Reshaping a nanobody against a DUF2200 domain-containing protein

The starting design is a 115-residue nanobody (VHH) modelled against a DUF2200 domain-containing protein from Cyclobacterium qasimii.

Target sequence: MHQVIEWLTGYDEKQQQALIASKATFETFFQQATLNPNVHLIKGLICGYRVEEITNQLTQQVRWLNKLVDELAKGKKMEKIMRVN

Starting design: QVQLVESGGGLVQAGGSLRLSCAASGFTSTNYNAAWYRQAPGKEREWVAAIGPLGINPKYADSVKGRFTISRDNAKNTVYLQMNSLKPEDTAVYYCYVISGNSYWGQGTQVTVSA

Predicted starting complex, target first:
């Protein structure tokens, strides 16, 4: 779990715990992040929507997180979850 | 509407330095993630450095850590890449990339590092 969040956001485990403890909003959480630039390679369905078609910024960021977590829960290998090139 | 314009590329000797700029226009805010990618001839495009909206904790590819620094000036809506200790392997077209709901790419600027 924390490895997926770190790949997406750049937060290490301690930073993730601090943001949860402070009850940061998703807006604050993503504003302070440095997103992995390869997020543009994240494609497919989550909750009935194709993530690559979302244009609202915060919605897109939350859906990226949900998509990667769903892939982990479904047993996708970590190297396939962490998009490269 | 939205434009990304890179500048600062050129020819430089190994060990030298260059500073790339990416002027962003047409955005309604500075709340976007930015990155630099590069593509060498015959190779896949690869990310080099990334920076978030607030500039906290920028990220780098292993091949450039300690040599390259990404930064941004939100008052000028401009993203920079300071490249030091350049190597011939750094020769590539460098692209500015911004994601803010949509993805945007610049035209690229050539960096050539001679031995």
């Amino acid at each position: 779990m924390h490895q997926v969040i770190e790949w997406l956001t750049g937060y290490d485990e301690k930073q993730q715990q601090a943001l949860i403890a402070s009850k940061a909003t998703f807006e604050t959480f993503f504003q302070q992040a440095t997103l992995n630039p390869n997020v543009h390679l994240i494609k497919g369905l989550i909750c009935g929507y194709r993530v690559e078609e979302i244009t609202n910024q915060l919605t897109q960021q939350v859906r990226w997180l949900n998509k990667l977590v769903d892939e982990l829960a479904k047993g996708k290998k970590m190297e396939k979850i962490m998009r490269v090139n | 509407q939205v434009q990304l314009v890179e500048s600062g590329g050129g020819l430089v000797q190994a060990g030298g330095s260059l500073r790339l700029s990416c002027a962003a226009s047409g955005f309604t805010s500075t709340n976007y993630n930015a990155a630099w990618y590069r593509q060498a001839p015959g190779k896949e495009r690869e990310w080099v450095a990334a920076i978030g909206p607030l500039g906290i904790n920028p990220k780098y590819a292993d091949s450039v850590k300690g040599r390259f620094t990404i930064s941004r000036d939100n008052a000028k809506n401009t993203v920079y890449l300071q490249m030091n200790s350049l190597k011939p392997e750094d020769t590539a077209v460098y692209y500015c990339y911004v994601i803010s709901g949509n993805s945007y790419w610049g035209q690229g600027t050539q960096v050539t590092v001679s031995a």

Residues are numbered sequentially along each chain, not by an antibody scheme. The binder sits over a target loop, Ala33 to Asn36, and its neighbouring helices. CDR2 lies along the target's Gln31, Gln32 and Thr34, while CDR1 reaches Leu35 and Gln57. The binder's Ala35, Tyr37, Trp47 and Ala50 surround the target's Pro37, and CDR3 meets His40, Gln57, Gln60 and Trp64. All structures and effects described here come from computation, not experiment.

Design 1. I51Y+N57L appears to impair predicted binding severely. In the starting design, the binder's Ile51 only grazes the target's Thr34, while Asn57 hydrogen-bonds to it through its backbone. The variant has no reliable pose. Leucine retains that backbone, so a distorted CDR2 is one possible cause. The starting design remains the current lead.

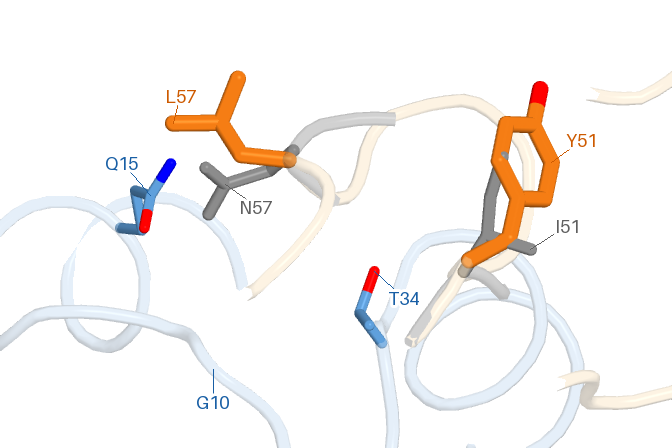
I51Y+N57L overlaid on the earlier pose near the target's Gly10, Gln15 and Thr34, with old side chains gray, new ones orange and target residues blue. Each close-up shows one of several predicted models, with close polar atoms joined by dashes; only those that persist from model to model count as bonds in the text.

Design 2. When introduced into this binder, P53L+L54Q greatly weakens predicted binding. In the current lead, Pro53 rests against the target's Gln31, and Leu54 against Gln31 and Gln32. Removing a rigid ring and a nonpolar side chain may loosen this turn, but without a dependable pose that is conjecture. Neither replacement is kept.

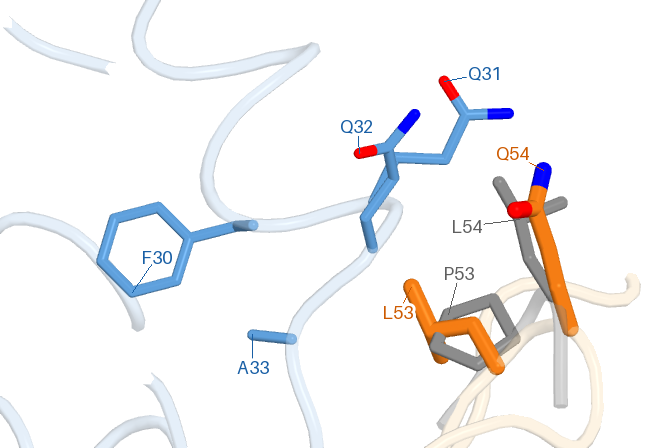
P53L+L54Q beside the target's Gln31 and Gln32.

Design 3. As a result of G52P+I56L, much of the predicted affinity is lost. The binder's Gly52 brushes the target's Ala33 and Thr34, while Ile56 lies against Gln32 and makes a backbone hydrogen bond to Thr34. Proline may not tolerate the backbone shape that glycine allows. No convincing pose emerges, and the current lead stands.

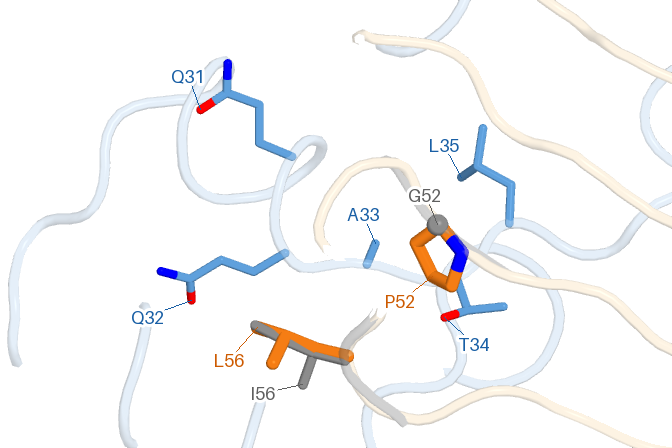
G52P+I56L overlaid on the earlier pose near the target's Gln32, Ala33 and Thr34.

Design 4. A35W+I99M appears to improve binding in the model. In CDR1, Ala35 touches only the target's Pro37, whereas tryptophan also covers Leu35 and hydrogen-bonds to its backbone. In CDR3, methionine keeps isoleucine's contact with the target's Trp64 and extends to Val39. The binder's Leu54 gains a backbone bond to Gln31, but its Tyr37 loses contact with Pro37 and bonds to Asn38. The added nonpolar contact may outweigh those losses, and this becomes the current lead.

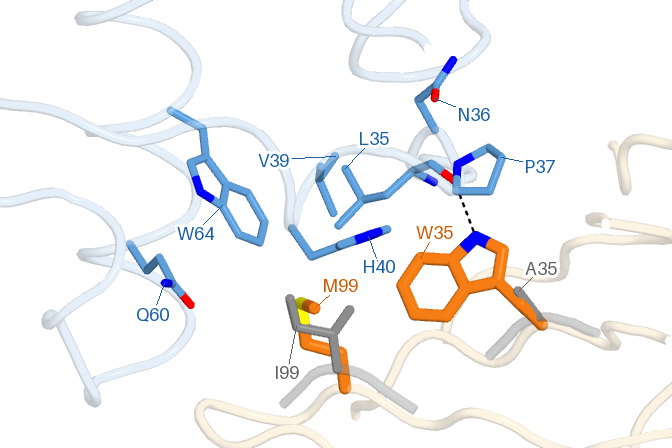
A35W+I99M among the target's Leu35, Pro37, Val39 and Trp64.

Design 5. Introducing P53V+P58N sharply reduces predicted binding. Both CDR2 prolines go: Pro53, which meets the target's Gln31, and Pro58, which skims Thr34. The complex can no longer be placed with confidence, perhaps because the loop is less constrained. Both prolines are retained.

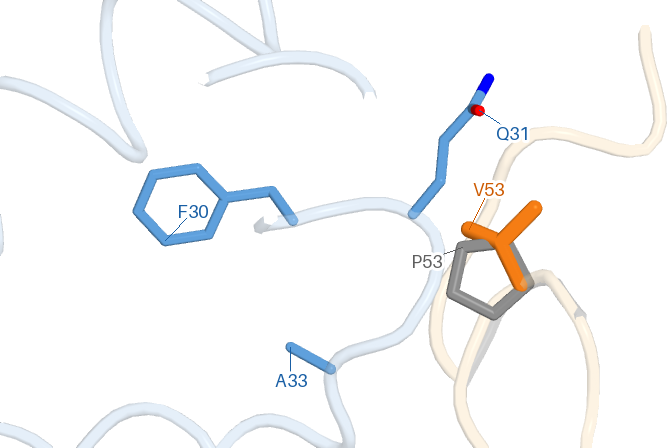
P53V near the target's Phe30, Gln31 and Ala33.

Design 6. With K59R+S103F, predicted affinity is essentially neither gained nor lost. The binder's Lys59 lies against the target's Gly10 and Thr34, bonding to the Gly10 backbone. Arginine bonds instead to the backbones of Trp7 and Thr34 and also reaches Asn36. Phe103 settles on the target's His40 and Trp64, where serine has no lasting contact, while the binder's Met99 leaves Val39. The mostly richer contacts do not explain the flat result, and the current lead is unchanged.

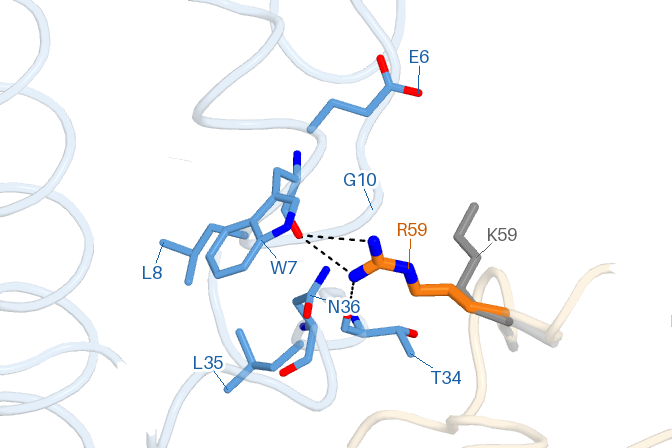
K59R near the target's Trp7, Gly10, Thr34 and Asn36.

Design 7. N31P+P53D appears to damage modelled binding badly. The binder's Asn31 makes a backbone hydrogen bond to the target's Gln57, and proline could disturb that stretch of CDR1. Aspartate puts a charge where Pro53 meets the target's Gln31. Either could explain the lack of a trustworthy pose, and both are dropped.

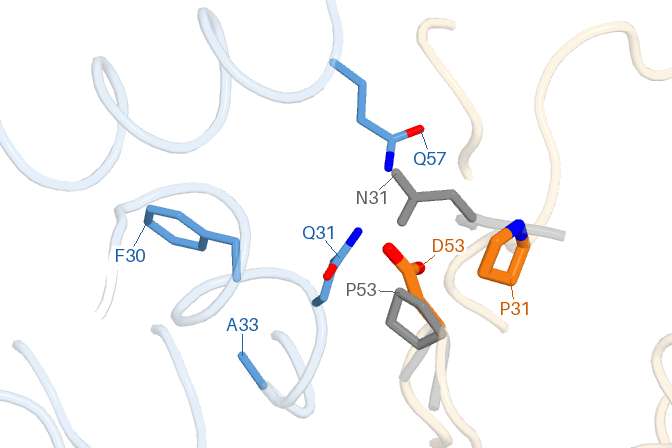
N31P+P53D with the target's Gln31 and Gln57.

Design 8. When introduced into the current lead, G52Q+P53Q strongly impairs predicted binding. Long, flexible side chains replace the glycine beside the target's Ala33 and Thr34 and the proline against Gln31. The turn probably depends on its compact shape, although the pose is too uncertain to show this. The pair is discarded.

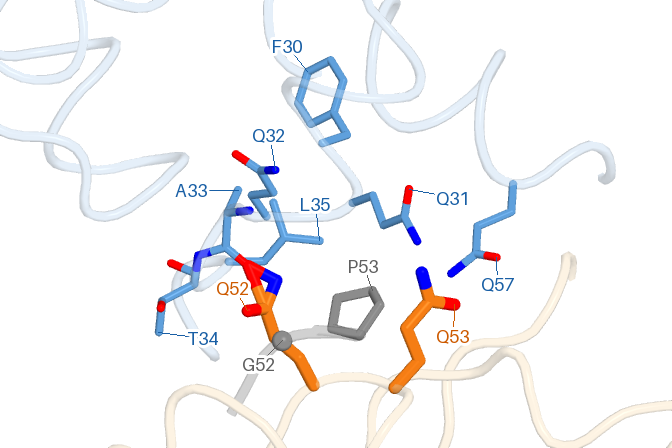
G52Q+P53Q along the target's Gln31 to Thr34.

Design 9. As a result of Y32F+I51F+K59E, predicted affinity falls steeply. The binder's Tyr32 and Ile51 have only glancing contacts, with the target's Gln57 and Thr34 respectively. Lys59 donates a hydrogen bond to the Gly10 backbone, which a negatively charged glutamate cannot do. That is a plausible cause, but no reliable pose confirms it. The current lead stays.

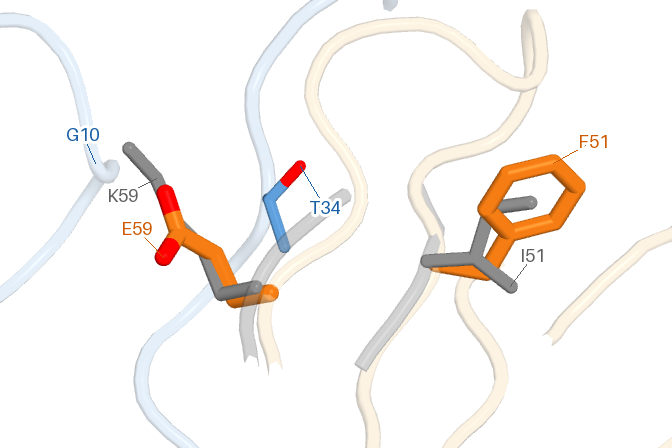
I51F+K59E near the target's Gly10 and Thr34.

Design 10. W35A+K59R+N102Q appears to strengthen predicted binding. Restoring the binder's Ala35 gives up contact with the target's Leu35, but Tyr37 again rests on Pro37 and hydrogen-bonds to Asn38 and His40. Arg59 exchanges lysine's bond to Gly10 for bonds to the backbones of the target's Glu6, Trp7 and Thr34. Its broad guanidinium group suits such a cluster of carbonyls. Gln102 has no persistent contact, where asparagine grazes the target's Thr55. Credit cannot be divided, and all three replacements enter the current lead.

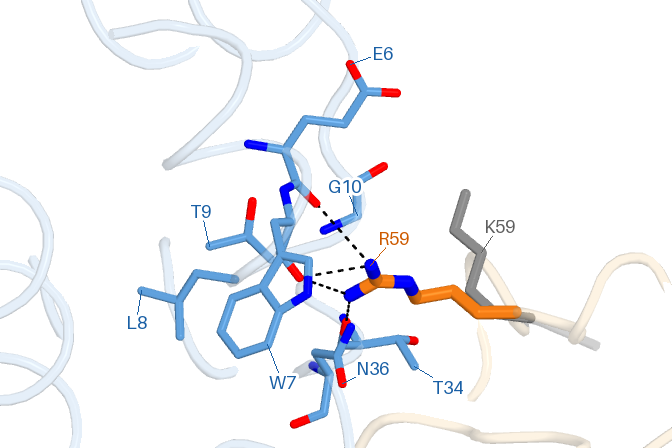
K59R among the target's Glu6, Trp7, Gly10 and Thr34.

Design 11. Placed in this binder, G52F+I56L+N57R greatly impairs predicted binding. In the current lead, the backbones of Gly52 and Asn57 bond to the target's Thr34, and Ile56 leans on Gln32. Phenylalanine and arginine may be too bulky for so close an approach. The model finds no secure pose, and nothing carries forward.

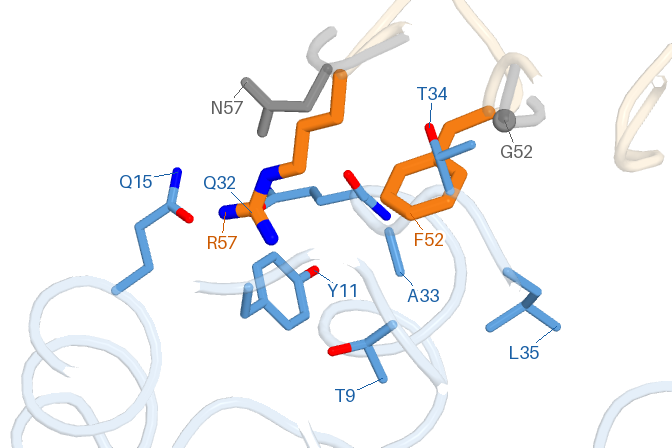
G52F+N57R overlaid on the earlier pose near the target's Gln15, Gln32 and Thr34.

Design 12. Following Y32N+S100Y, predicted affinity stays about the same. The binder's residue 32 just brushes the target's Gln57 as either tyrosine or asparagine. Tyr100 lies against Gln57 more fully than serine does, and the binder's Ile56 regains a backbone bond to Thr34. Extra contact with this polar side chain seems to offer little, and the current lead is retained.

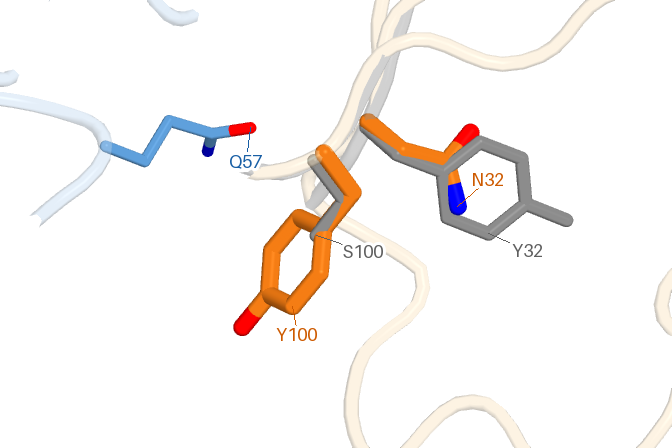
Y32N+S100Y around the target's Gln57.

Design 13. I56N+N57Y+R59Y appears to weaken modelled binding drastically. It alters the binder residues meeting the target's Gln32 and Thr34 and removes the arginine that bonds to Glu6, Trp7 and Thr34. Tyrosine cannot donate hydrogen bonds as widely as arginine, which may contribute. The pose becomes unreliable, and the replacements are set aside.

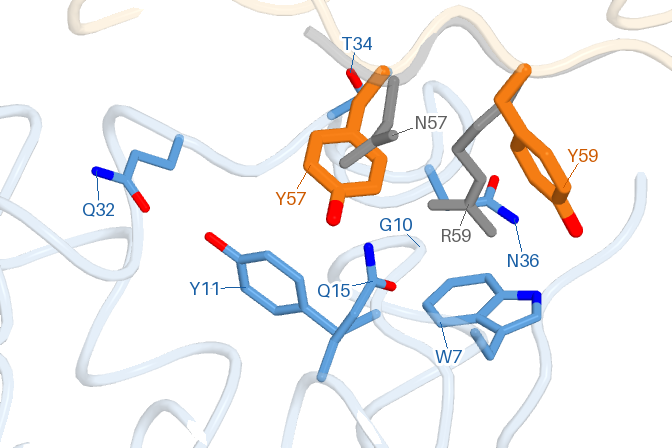
N57Y+R59Y overlaid on the earlier pose near the target's Trp7, Gly10 and Thr34.

Design 14. When introduced into this binder, N31H+M99V lowers predicted binding by a large margin. His31 keeps asparagine's backbone bond to the target's Gln57 and adds a bond to Gln31. Val99 still touches the target's Trp64 but lacks methionine's contact with His40, and the binder's Trp47 loses Asn36. Valine may be too short, though these modest changes do not fully explain the drop. The current lead holds.

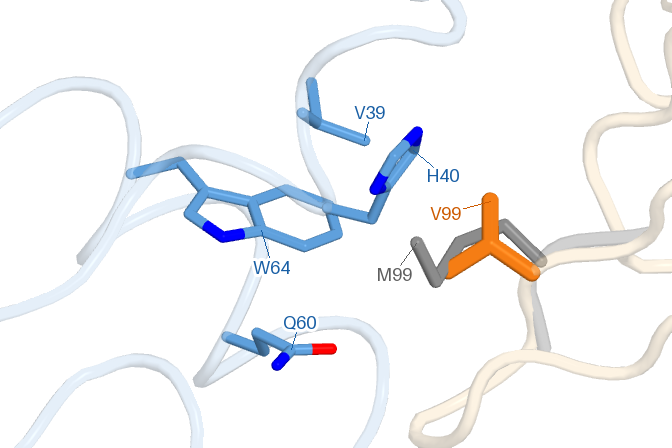
M99V near the target's Val39, His40 and Trp64.

Design 15. As a result of M99I+S103F, predicted affinity is gained. Ile99 keeps the target's Trp64 and gives up His40, but Phe103 covers both, where serine only skims His40. The binder's Tyr97 gains hydrogen bonds to His40 and the Pro37 backbone, while Tyr37 trades its bond to His40 for side-chain packing. An aromatic ring suits this pair of target rings. Since S103F brings no net gain in design 6, its value may depend on neighbours such as Ile99. This becomes the current lead.

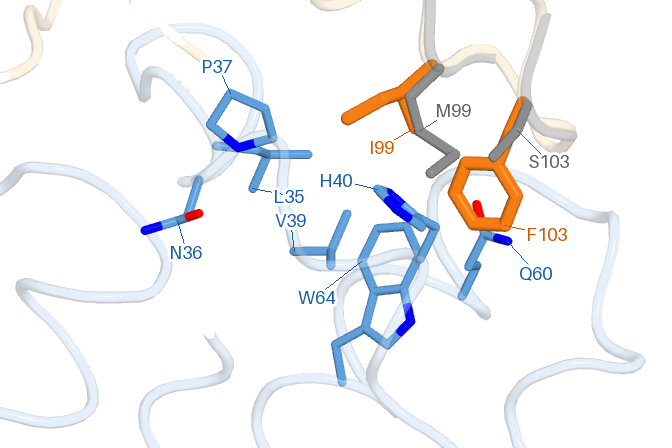
M99I+S103F against the target's His40 and Trp64.

Design 16. Y32R+G101Y appears to impair predicted binding heavily. The binder's Tyr32 is marginal at the target's Gln57, whereas Gly101 bonds through its backbone to Gln60. Position 32 accepts asparagine in design 12, so crowding at 101 is a reasonable suspect, though arginine's charge could also matter. No credible pose results, and neither replacement is adopted.

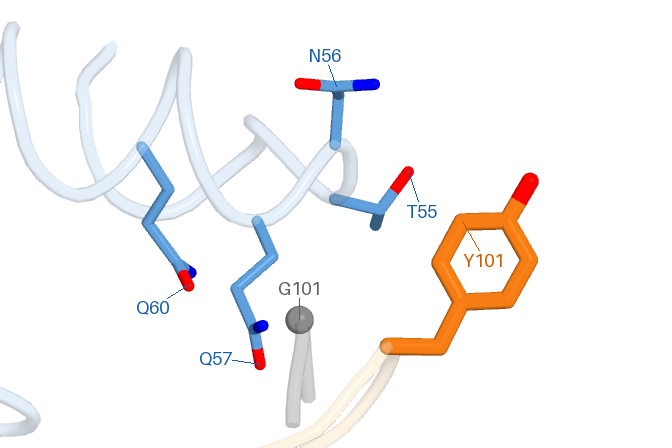
G101Y overlaid on the earlier pose near the target's Gln57 and Gln60.

Design 17. Introducing G52I+L54Y+N57Y greatly reduces predicted binding. The binder's Gly52 and Asn57 hold the target's Thr34, Asn57 also bonds to the Gly10 backbone, and Leu54 covers Gln31 and Gln32. Enlarging all three probably crowds CDR2, and the model cannot settle on a pose. The current lead remains.

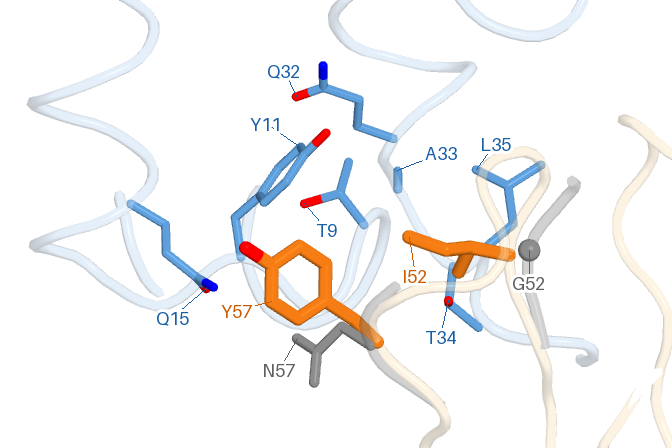
G52I+N57Y overlaid on the earlier pose near the target's Gln15, Gln32 and Thr34.

Design 18. As a result of G52S+Y97L, a great deal of predicted affinity is lost. Ser52 preserves glycine's backbone bond to the target's Thr34 and nestles against Gln32 and Thr34, though the binder's Leu54 loses Gln32 and Asn57 loses Gly10. Leu97 merely grazes the target's Pro37, whereas tyrosine both covers and hydrogen-bonds to Pro37 and His40. Losing the ring and its hydroxyl seems costly, but serine may share the blame. Neither is kept.

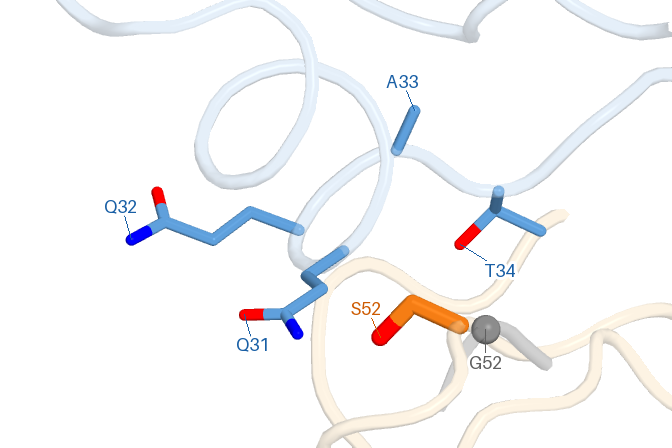
G52S beside the target's Gln32 and Thr34.

Design 15 is the best overall, with a confidently modelled interface and predicted binding far better than at the start. Its net replacements are K59R+N102Q+S103F, since positions 35 and 99 return to their original residues.

Final design: QVQLVESGGGLVQAGGSLRLSCAASGFTSTNYNAAWYRQAPGKEREWVAAIGPLGINPRYADSVKGRFTISRDNAKNTVYLQMNSLKPEDTAVYYCYVISGQFYWGQGTQVTVSA

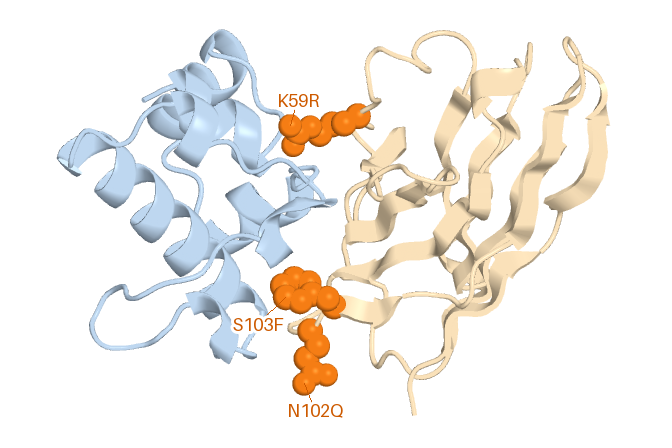
The final complex, with the target pale blue, the binder pale orange and side chains that differ from the start as orange spheres.

Against this target, the predictions favor a compact CDR2 running along Gln31 to Thr34, with the binder's Gly52, Pro53, Leu54, Ile56 and Asn57 preserved. They favor a positive hydrogen-bond donor at binder position 59, arginine in the best design, facing the target backbone at Glu6, Trp7 and Thr34. Around the target's Pro37 and His40, they favor tyrosines at binder positions 37 and 97, which offer both packing and hydrogen bonds, with a small Ala35 leaving room. The target's Trp64 and His40 are best served by the binder's Ile99 together with aromatic Phe103, while Asn31 and Gly101 supply backbone bonds to the target's Gln57 and Gln60.

The predictions disfavor designs that replace Gly52 or Pro53, add bulk at binder positions 51, 57 or 101, put glutamate or tyrosine at 59, or shrink 97 to leucine or 99 to valine. Because every replacement is tested alongside others, these preferences are firmer for combinations than for any single residue.